User: The target is a YlxR domain-containing protein: MIDCNPTIVRFCVACRQLINRCRLLRVTRDYEYGIVIEKGVGRSAYICSHHVCIIEAYHKKRLQRALHCQVADTTYAALEQRLQCNGCRR

The starting antibody Fv, with its H: and L: chains each numbered sequentially, is: VH: EVQLVESGGGLVQPGGSLRLSCAASGFTSNPLDVHWVRQAPGKGLEWVASIFTVLGYYSYADSVKGRFTISADTSKNTAYLQMNSLRAEDTAVYYCARPSDDGDPFALDYWGQGTLVTVSS VL: DIQMTQSPSSLSASVGDRVTITCRASQSFTYLFAWYQQKPGKAPKLLIYSASTLQSGVPSRFSGSRSGTDFTLTISSLQPEDFATYYCQQNDRENLFESTFGQGTKVEIK

Structure prediction before any mutation:
């Protein structure tokens, strides 16, 4: 079980609410590696680890707006795949 | 101009099969996410199936699970509904529909004109 | 299994009347709620999404609201072109990818 630090909160770009960081996925515009998930250094956006928020962000291009760049469809697919394997992380 | 065009409807006997197509044109940014909604003569709207090609979701109404298969060919910008083991209660006009880019993901702003499927002996 | 109860099933009203159509969801987990207008022989047209947001190009006499599990479509001053059947649609957070439509309300102009 992953520990959750309840004092760390960030805005979700999809639902625009303050959410505990442990319930969010971080997407970063890394200067060297481009758009990366849960890693990298640079401008970041956060999105709830929930189907509702990922489909909303995908549909309304919320990551593109937050990161000020193009975001490939494969990035959104990777976010969704992480939800399906969220319990697989050990 | 955004357009959705259904095709493939027709008359078929019970137990038969049909494949419906939904050709999309004029969409500038979104991959092929398509919803099938049907309407029996004189009846209301019934959601049938949805495909979200990039996110990898496929969903079906209980009334069609195991008999219908939704698919898409993104290179042709076309979605398909394969209908097998057809029954009289499948008789309906079948619409394909999509959300707009700036609306809710299930709020269906674009609709085709429908294709009639008649299942009759 | 989520059920939608749409009422009334039909109504008759005069031009200028205020018309109210209600859909009740069986559970409070509704995520998406939309209203559609359908005229005979035509595909449905989206009127309202997110329960209360007016779709572009839809006249301002249409409005939507939510109170708990009750969703309401209001036409503030009925016009002759509003003769149509109206449907609600919802997607619930627990079964996000399964849409449910109400059974429809036929609005007839006297």
């Amino acid at each position: 079980m992953i520990d959750c630090n309840p004092t760390i909160v960030r805005f979700c770009v999809a639902c625009r609410q303050l959410i505990n960081r442990c319930r969010l996925l971080r997407v970063t515009r890394d200067y060297e590696y481009g758009i990366v998930i849960e890693k990298g250094v640079g401008r970041s956006a956060y999105i709830c680890s929930h189907h509702v928020c990922i489909i909303e962000a995908y549909h309304k291009k919320r990551l593109q707006r937050a990161l000020h760049c193009q975001v490939a469809d494969t990035t959104y697919a990777a976010l969704e795949q992480r939800l399906q394997c969220n319990g697989c992380r050990r | 101009e955004v357009q959705l065009v259904e095709s493939g409807g027709g008359l078929v006997q019970p137990g038969g099969s049909l494949r419906l197509s939904c050709a999309a044109s004029g969409f500038t940014s979104n991959p092929l996410d398509v919803h099938w909604v049907r309407q029996a003569p004189g009846k209301g709207l019934e959601w049938v199936a949805s495909i979200f090609t990039v996110l990898g979701y496929y969903s079906y109404a209980d009334s069609v699970k195991g008999r219908f298969t939704i698919s898409a060919d993104t290179s042709k910008n076309t979605a398909y509904l394969q209908m097998n083991s057809l029954r009289a209660e499948d008789t309906a006009v079948y619409y394909c529909a999509r959300p707009s880019d700036d609306g809710d993901p299930f709020a269906l702003d674009y609709w085709g004109q429908g294709t009639l499927v008649t299942v009759s002996s | 299994d989520i059920q939608m109860t749409q009422s009334p099933s039909s109504l008759s009203a005069s031009v200028g009347d205020r018309v109210t159509i209600t859909c009740r969801a069986s559970q409070s987990f509704t995520y998406l709620f939309a209203w559609y207008q359908q005229k005979p022989g035509k595909a449905p047209k989206l009127l309202i999404y997110s329960a209360s947001t007016l779709q572009s190009g839809v006249p301002s006499r249409f409005s939507g609201s939510r109170s708990g599990t009750d969703f309401t479509l209001t036409i503030s001053s009925l016009q002759p072109e509003d003769f149509a059947t109206y449907y609600c649609q919802q997607n619930d957070r627990e079964n996000l990818f399964e849409s449910t439509f109400g059974q429809g309300t036929k609005v007839e102009i006297k």

All structures here are modeled, so every effect on binding is a prediction rather than a measurement.

What happens with serine in place of H:Asp104 and phenylalanine in place of L:Leu96?

Expert: The aspartate grazes the target's His59 and Lys60, and the leucine rests against its His51 and Val52. This mutant is predicted to bind worse, so the starting design remains the baseline. It has no reliable pose to show which change is responsible.

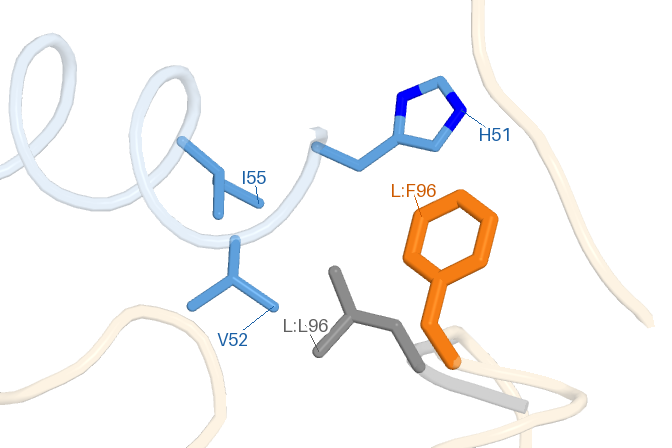
Phenylalanine in place of L:Leu96 is overlaid on the baseline pose, with the old side chain gray, the new one orange, and target His51, Val52 and Ile55 blue. In every panel, a dashed line is a polar contact in that particular model; the text follows the consensus of the predictions, so the two can differ.

User: What about lysine in place of H:Pro105 and tyrosine in place of L:Leu96?

Expert: The proline, in CDR-H3, lies against target Ile55 and His59, and the leucine against His51 and Val52. The pair comes out behind in the prediction. Its contacts are uncertain, but a flexible, charged lysine may be a poor substitute for a rigid, nonpolar ring.

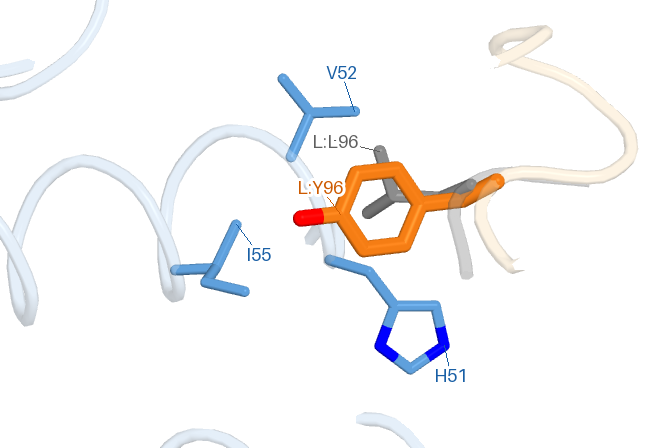
Tyrosine in place of L:Leu96 is overlaid on the baseline pose near target His51, Val52 and Ile55.

User: And glutamate in place of H:Ser29, threonine in place of H:Asp33 and lysine in place of H:Pro99?

Expert: Only the proline has a steady contact, with target His59. The mutant is predicted to bind worse and cannot be placed reliably. Disturbing CDR-H3 beside His59 is one possible cause.

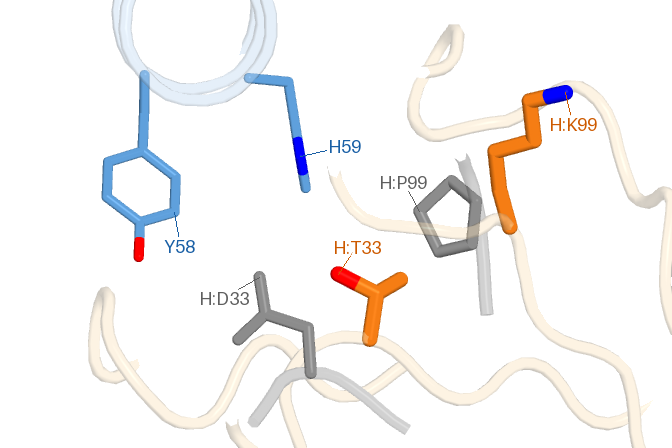
Lysine in place of H:Pro99 and threonine in place of H:Asp33 appear with target Tyr58 and His59.

User: How about leucine in place of H:Pro31, glutamate in place of H:Asp101 and isoleucine in place of H:Phe106?

Expert: The proline sits against target Tyr58, while the aspartate brushes His59 and Lys60 and the phenylalanine brushes Ile55. In the prediction, this combination comes out behind. Its pose is too uncertain to suggest why.

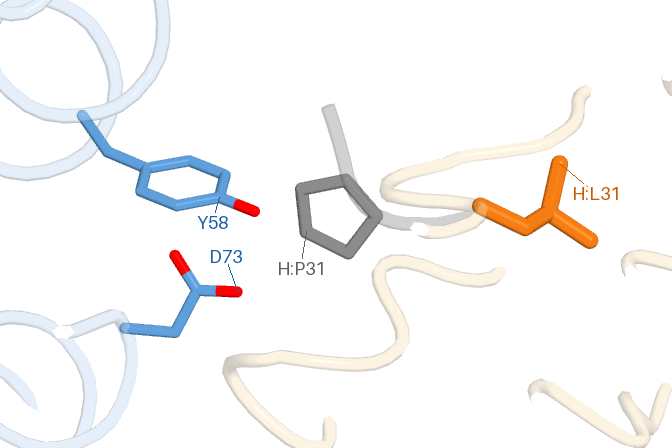
Leucine in place of H:Pro31 is overlaid on the baseline pose near target Tyr58 and Asp73.

User: What do arginine in place of H:Pro31 and phenylalanine in place of L:Leu96 do?

Expert: The proline meets target Tyr58, and the leucine His51 and Val52. The mutant is predicted to bind about as well, so the baseline stays. Arginine lies along target Tyr58, hydrogen-bonds to its backbone and side chain, and forms a salt bridge with Asp73. Phenylalanine keeps Val52 and trades His51 for Ile55. The cost of desolvating and ordering arginine may cancel its new bonds, or the changes may offset each other.

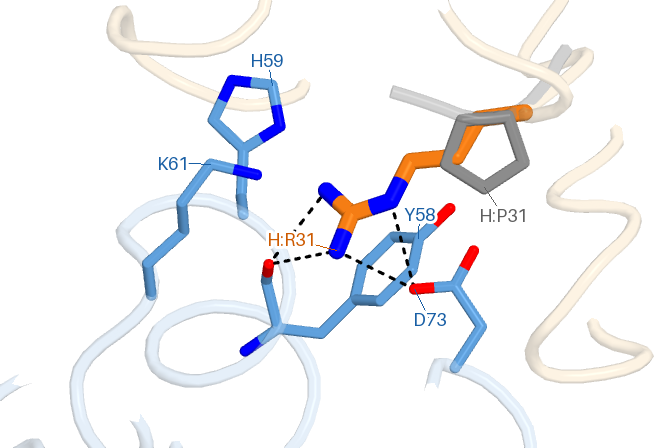
Arginine in place of H:Pro31 appears with target Tyr58, His59, Lys61 and Asp73.

User: What about phenylalanine in place of H:Asp101 and isoleucine in place of H:Asp104?

Expert: Both aspartates only skim target His59 and Lys60. The mutant comes out behind in the prediction, with no dependable pose. Acidic side chains plausibly suit the neighborhood of Lys60 better than hydrophobic ones.

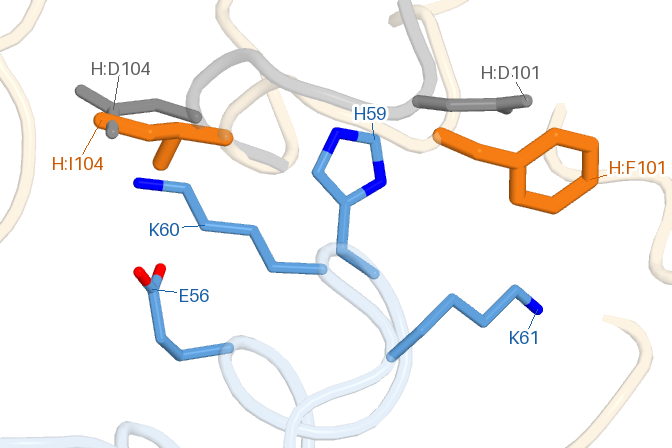
Phenylalanine in place of H:Asp101 and isoleucine in place of H:Asp104 are overlaid on the baseline pose near target Glu56, His59, Lys60 and Lys61.

User: And asparagine in place of H:Asp33 with phenylalanine in place of H:Leu55?

Expert: The aspartate has no steady partner, while the leucine, in CDR-H2, nestles against target Ile55, Tyr76 and Glu80. The prediction comes out about level, and neither change is kept. Asparagine makes no lasting contact either. Phenylalanine additionally reaches target Ile54 and Tyr58, but L:Tyr31 loses its hydrogen bond to target Glu56, perhaps offsetting the gain.

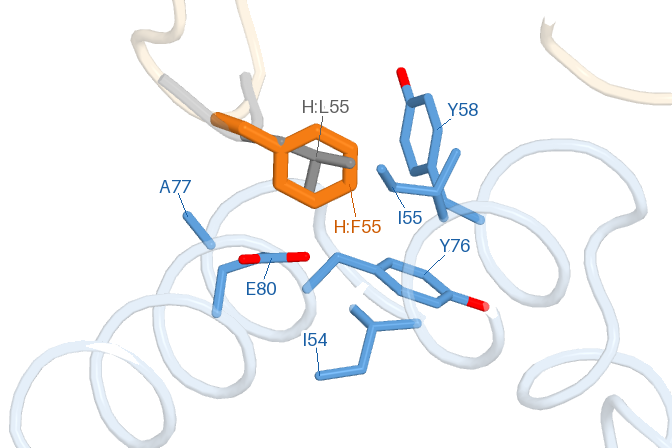
Phenylalanine in place of H:Leu55 appears among target Ile54, Ile55, Tyr58, Tyr76 and Glu80.

User: What if phenylalanine in place of H:Leu55 comes with glycine in place of H:Asp104?

Expert: The leucine touches target Ile55, Tyr76 and Glu80, and the aspartate grazes His59 and Lys60. This version is predicted to bind worse, and its contacts are unresolved. Since the previous mutant tolerates the phenylalanine, suspicion falls on glycine, which removes a charge and may loosen CDR-H3.

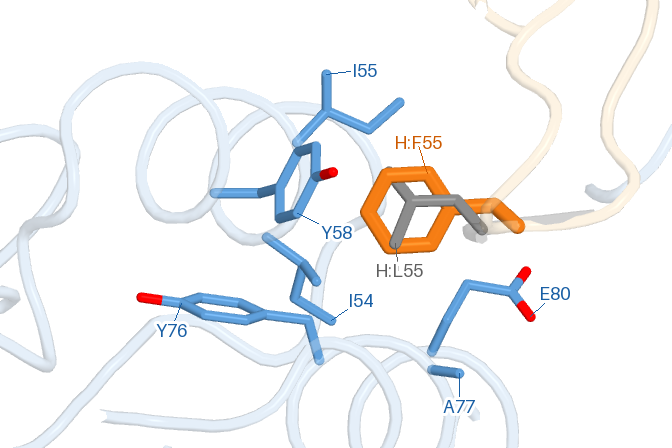
Phenylalanine in place of H:Leu55 is shown with target Ile54, Ile55, Tyr58, Tyr76 and Glu80.

User: How about threonine in place of H:Pro31, leucine in place of H:Phe52 and tyrosine in place of H:Phe106?

Expert: The proline contacts target Tyr58, and H:Phe52 leans on target Ile55, which H:Phe106 just reaches. The mutant comes out behind in the prediction. No trustworthy pose emerges, though losing the aromatic cover over Ile55 could contribute.

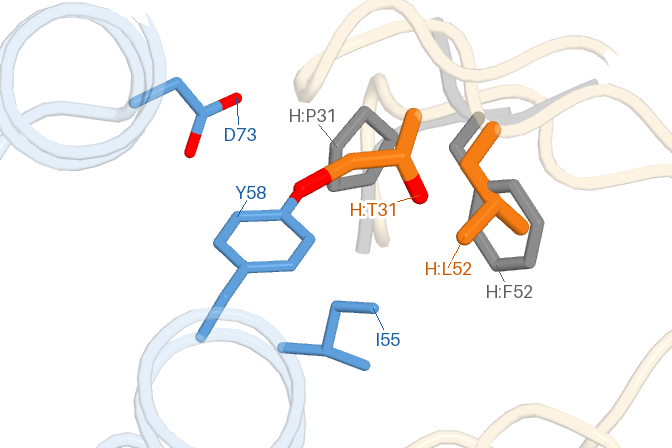
Threonine in place of H:Pro31 and leucine in place of H:Phe52 appear with target Ile55, Tyr58 and Asp73.

User: What happens with glutamate in place of H:Asp101 and glutamate in place of L:Asn95?

Expert: The aspartate brushes target His59 and Lys60, and the asparagine has no steady contact. This mutant is predicted to bind better and becomes the baseline. H:Glu101 only grazes His59 and L:Glu95 has no regular partner, so their own contacts do not explain the gain. Elsewhere, H:Leu55 picks up target Ile54, H:Pro105 target Glu56 and L:Tyr31 target Cys15, while L:Leu96 leaves target Val52. The Fv may seat itself a little differently.

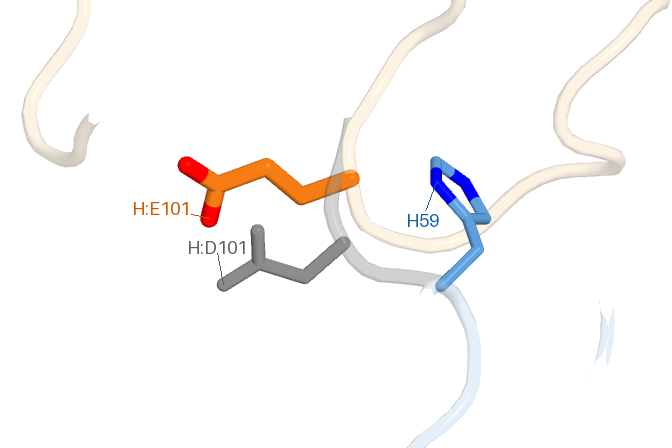
Glutamate in place of H:Asp101 appears beside target His59.

User: And tyrosine in place of H:Pro31, leucine in place of H:Val54 and asparagine in place of H:Tyr57?

Expert: In this baseline the proline skims target Tyr58, the valine meets Tyr58 and Asp73, and H:Tyr57 spans target His51, Ile55 and Glu80. The prediction puts the mutant far behind, without a credible pose. Asparagine probably cannot replace the broad ring, and the larger residues may crowd Tyr58.

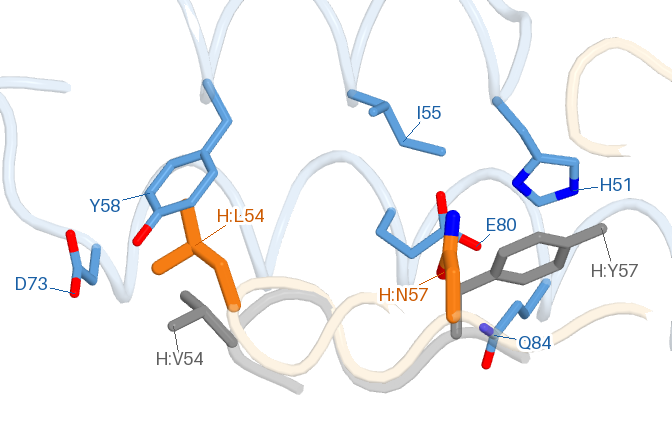
Leucine in place of H:Val54 and asparagine in place of H:Tyr57 are overlaid on the baseline pose near target His51, Ile55, Tyr58, Asp73 and Glu80.

User: What does histidine in place of H:Gly103 do alone?

Expert: The glycine's backbone hydrogen-bonds to target His59. With histidine, the Fv is predicted to bind worse. Its placement is uncertain, but the loop may need a backbone shape that glycine adopts more easily.

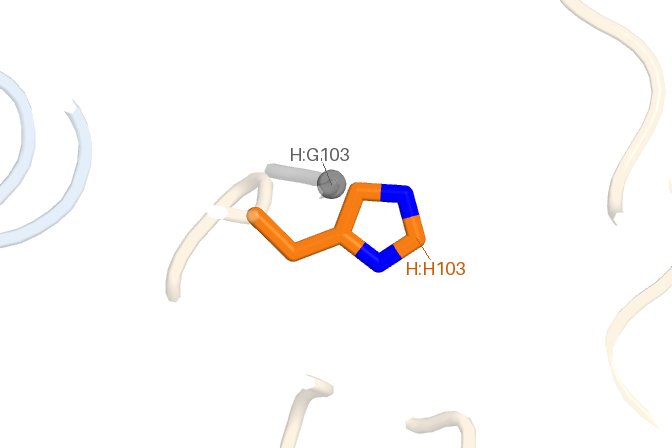
Histidine in place of H:Gly103 is shown with no target residue close enough to draw.

User: And valine in place of L:Phe97?

Expert: This CDR-L3 phenylalanine currently rests on target Val52 and Ile55. Valine comes out ahead in the prediction and joins the baseline. It touches target His51, and L:Glu94 gains a backbone hydrogen bond to target His50. A smaller nonpolar side chain may let the loop settle closer.

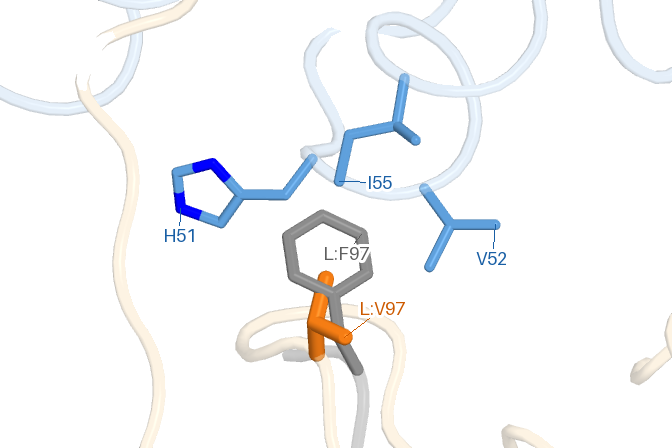
Valine in place of L:Phe97 appears with target His51, Val52 and Ile55.

User: What about tryptophan in place of H:Phe52, glutamate in place of H:Asp104 and tryptophan in place of L:Val97?

Expert: The phenylalanine touches target Ile55, the aspartate now forms a salt bridge with Lys60, and the valine meets His51. The mutant is predicted to bind far worse. Those contacts persist and L:Leu96 regains target Val52, but the glutamate lies near the like-charged target Glu56. H:Tyr57 also loses Ile55, and L:Glu94 its bond to His50. Both bulk and repulsion may contribute.

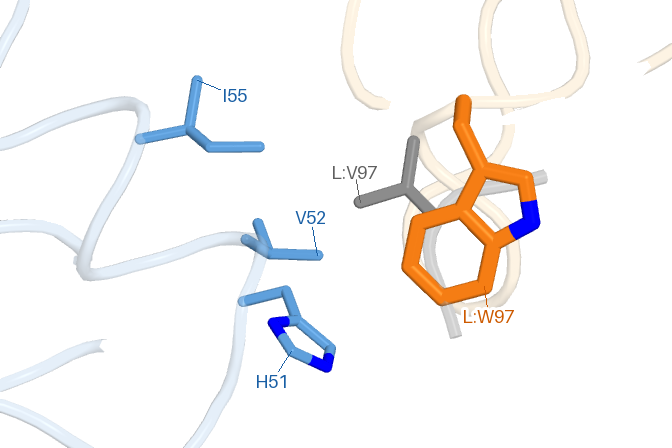
Tryptophan in place of L:Val97 appears with target His51, Val52 and Ile55.

User: How about phenylalanine in place of H:Leu108 and threonine in place of L:Asn91?

Expert: Neither old residue steadily touches the target. The pair comes out ahead in the prediction, and both are carried forward. The new residues lack steady contacts too, while L:Tyr31 gains target Val52 and H:Pro105 loses target Glu56. The effect may be indirect, through support of the loops.

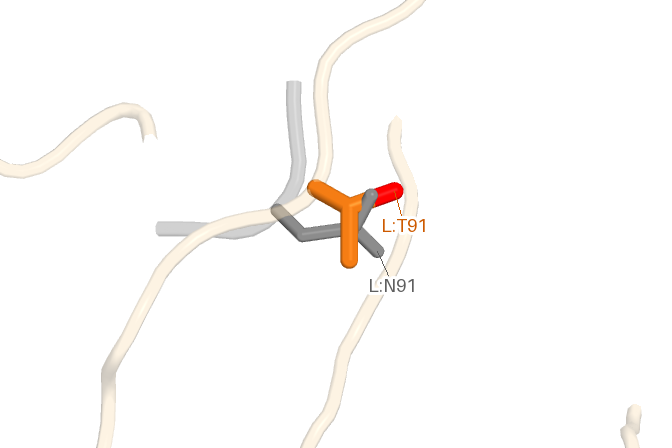
Threonine in place of L:Asn91 is shown with no target residue near enough to draw.

User: What happens with alanine in place of H:Pro31, phenylalanine in place of L:Leu32 and valine in place of L:Ala51?

Expert: The proline lies against target Tyr58, the leucine grazes Glu56, and L:Ala51 has no steady partner. Predicted to bind better, this mutant becomes the baseline. H:Ala31 keeps Tyr58, L:Val51 makes no lasting contact, and L:Phe32 covers target Val52 and Glu56. L:Tyr31 adds target Cys53 and L:Val97 target Ile55, while L:Arg93 leaves Val52. The new ring may fill space that leucine leaves open, though its share cannot be separated.

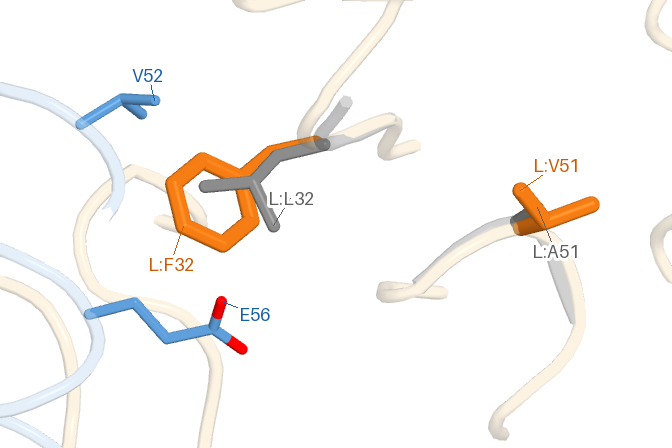
Phenylalanine in place of L:Leu32 and valine in place of L:Ala51 appear with target Val52 and Glu56.

User: And threonine in place of H:Ala31, phenylalanine in place of H:Tyr57 and glutamate in place of H:Asp104?

Expert: The alanine touches target Tyr58, the tyrosine spans His51, Ile55 and Glu80, and the aspartate pairs with Lys60 close to Glu56. This mutant comes out far behind in the prediction. Threonine only brushes Tyr58, while phenylalanine and glutamate keep their predecessors' partners. H:Phe106 gains target Val52 and Ile55, and L:Arg93 leans on target His50. However, L:Tyr31 loses target Cys53 and its hydrogen bonds to Glu56 and the Cys15 backbone. That loss may explain the drop, but no single change can be blamed.

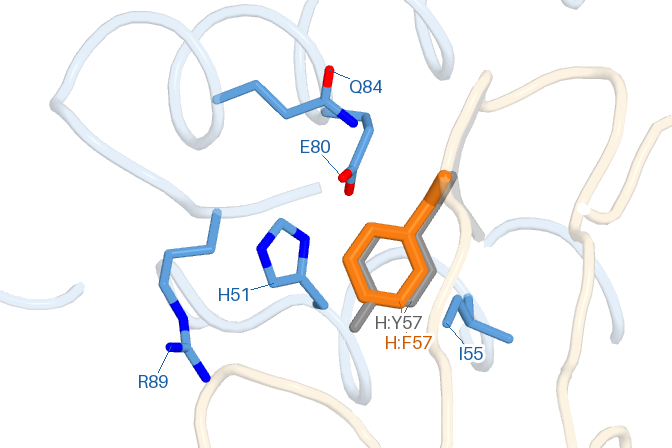
Phenylalanine in place of H:Tyr57 appears with target His51, Ile55, Glu80, Gln84 and Arg89.

User: Which design is best overall, and what does this target want?

Expert: The best carries H:Ala31, H:Glu101, H:Phe108, L:Phe32, L:Val51, L:Thr91, L:Glu95 and L:Val97, and is predicted to bind far better than the start, with a confidently modeled interface: VH: EVQLVESGGGLVQPGGSLRLSCAASGFTSNALDVHWVRQAPGKGLEWVASIFTVLGYYSYADSVKGRFTISADTSKNTAYLQMNSLRAEDTAVYYCARPSEDGDPFAFDYWGQGTLVTVSS VL: DIQMTQSPSSLSASVGDRVTITCRASQSFTYFFAWYQQKPGKAPKLLIYSVSTLQSGVPSRFSGSRSGTDFTLTISSLQPEDFATYYCQQTDREELVESTFGQGTKVEIK

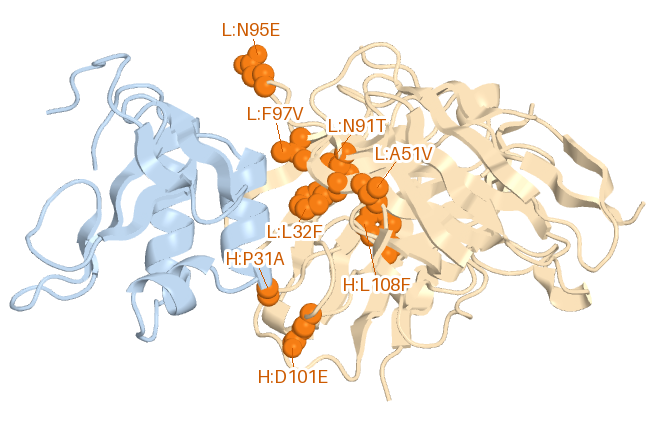
The whole complex shows the target pale blue, the binder pale orange, and side chains that differ from the start as orange spheres.

The predictions favor nonpolar and aromatic cover for the target's helices. H:Phe52, H:Val54, H:Leu55 and H:Tyr57 supply it around target Ile55, Tyr58, Tyr76 and Glu80. Around target Val52, they favor a compact L:Val97 and rings at L:Tyr31 and L:Phe32, with the tyrosine also hydrogen-bonding to target Cys15 and Glu56. Target His59 is held by H:Pro99, H:Pro105 and the backbones of H:Ser100 and H:Gly103, while H:Asp104 provides a short acidic partner for target Lys60.

They argue against histidine in place of H:Gly103 and a large ring in place of L:Val97. Replacing H:Phe52, H:Tyr57, H:Asp104 or the CDR-H3 prolines also looks risky, although that evidence comes only from combined changes.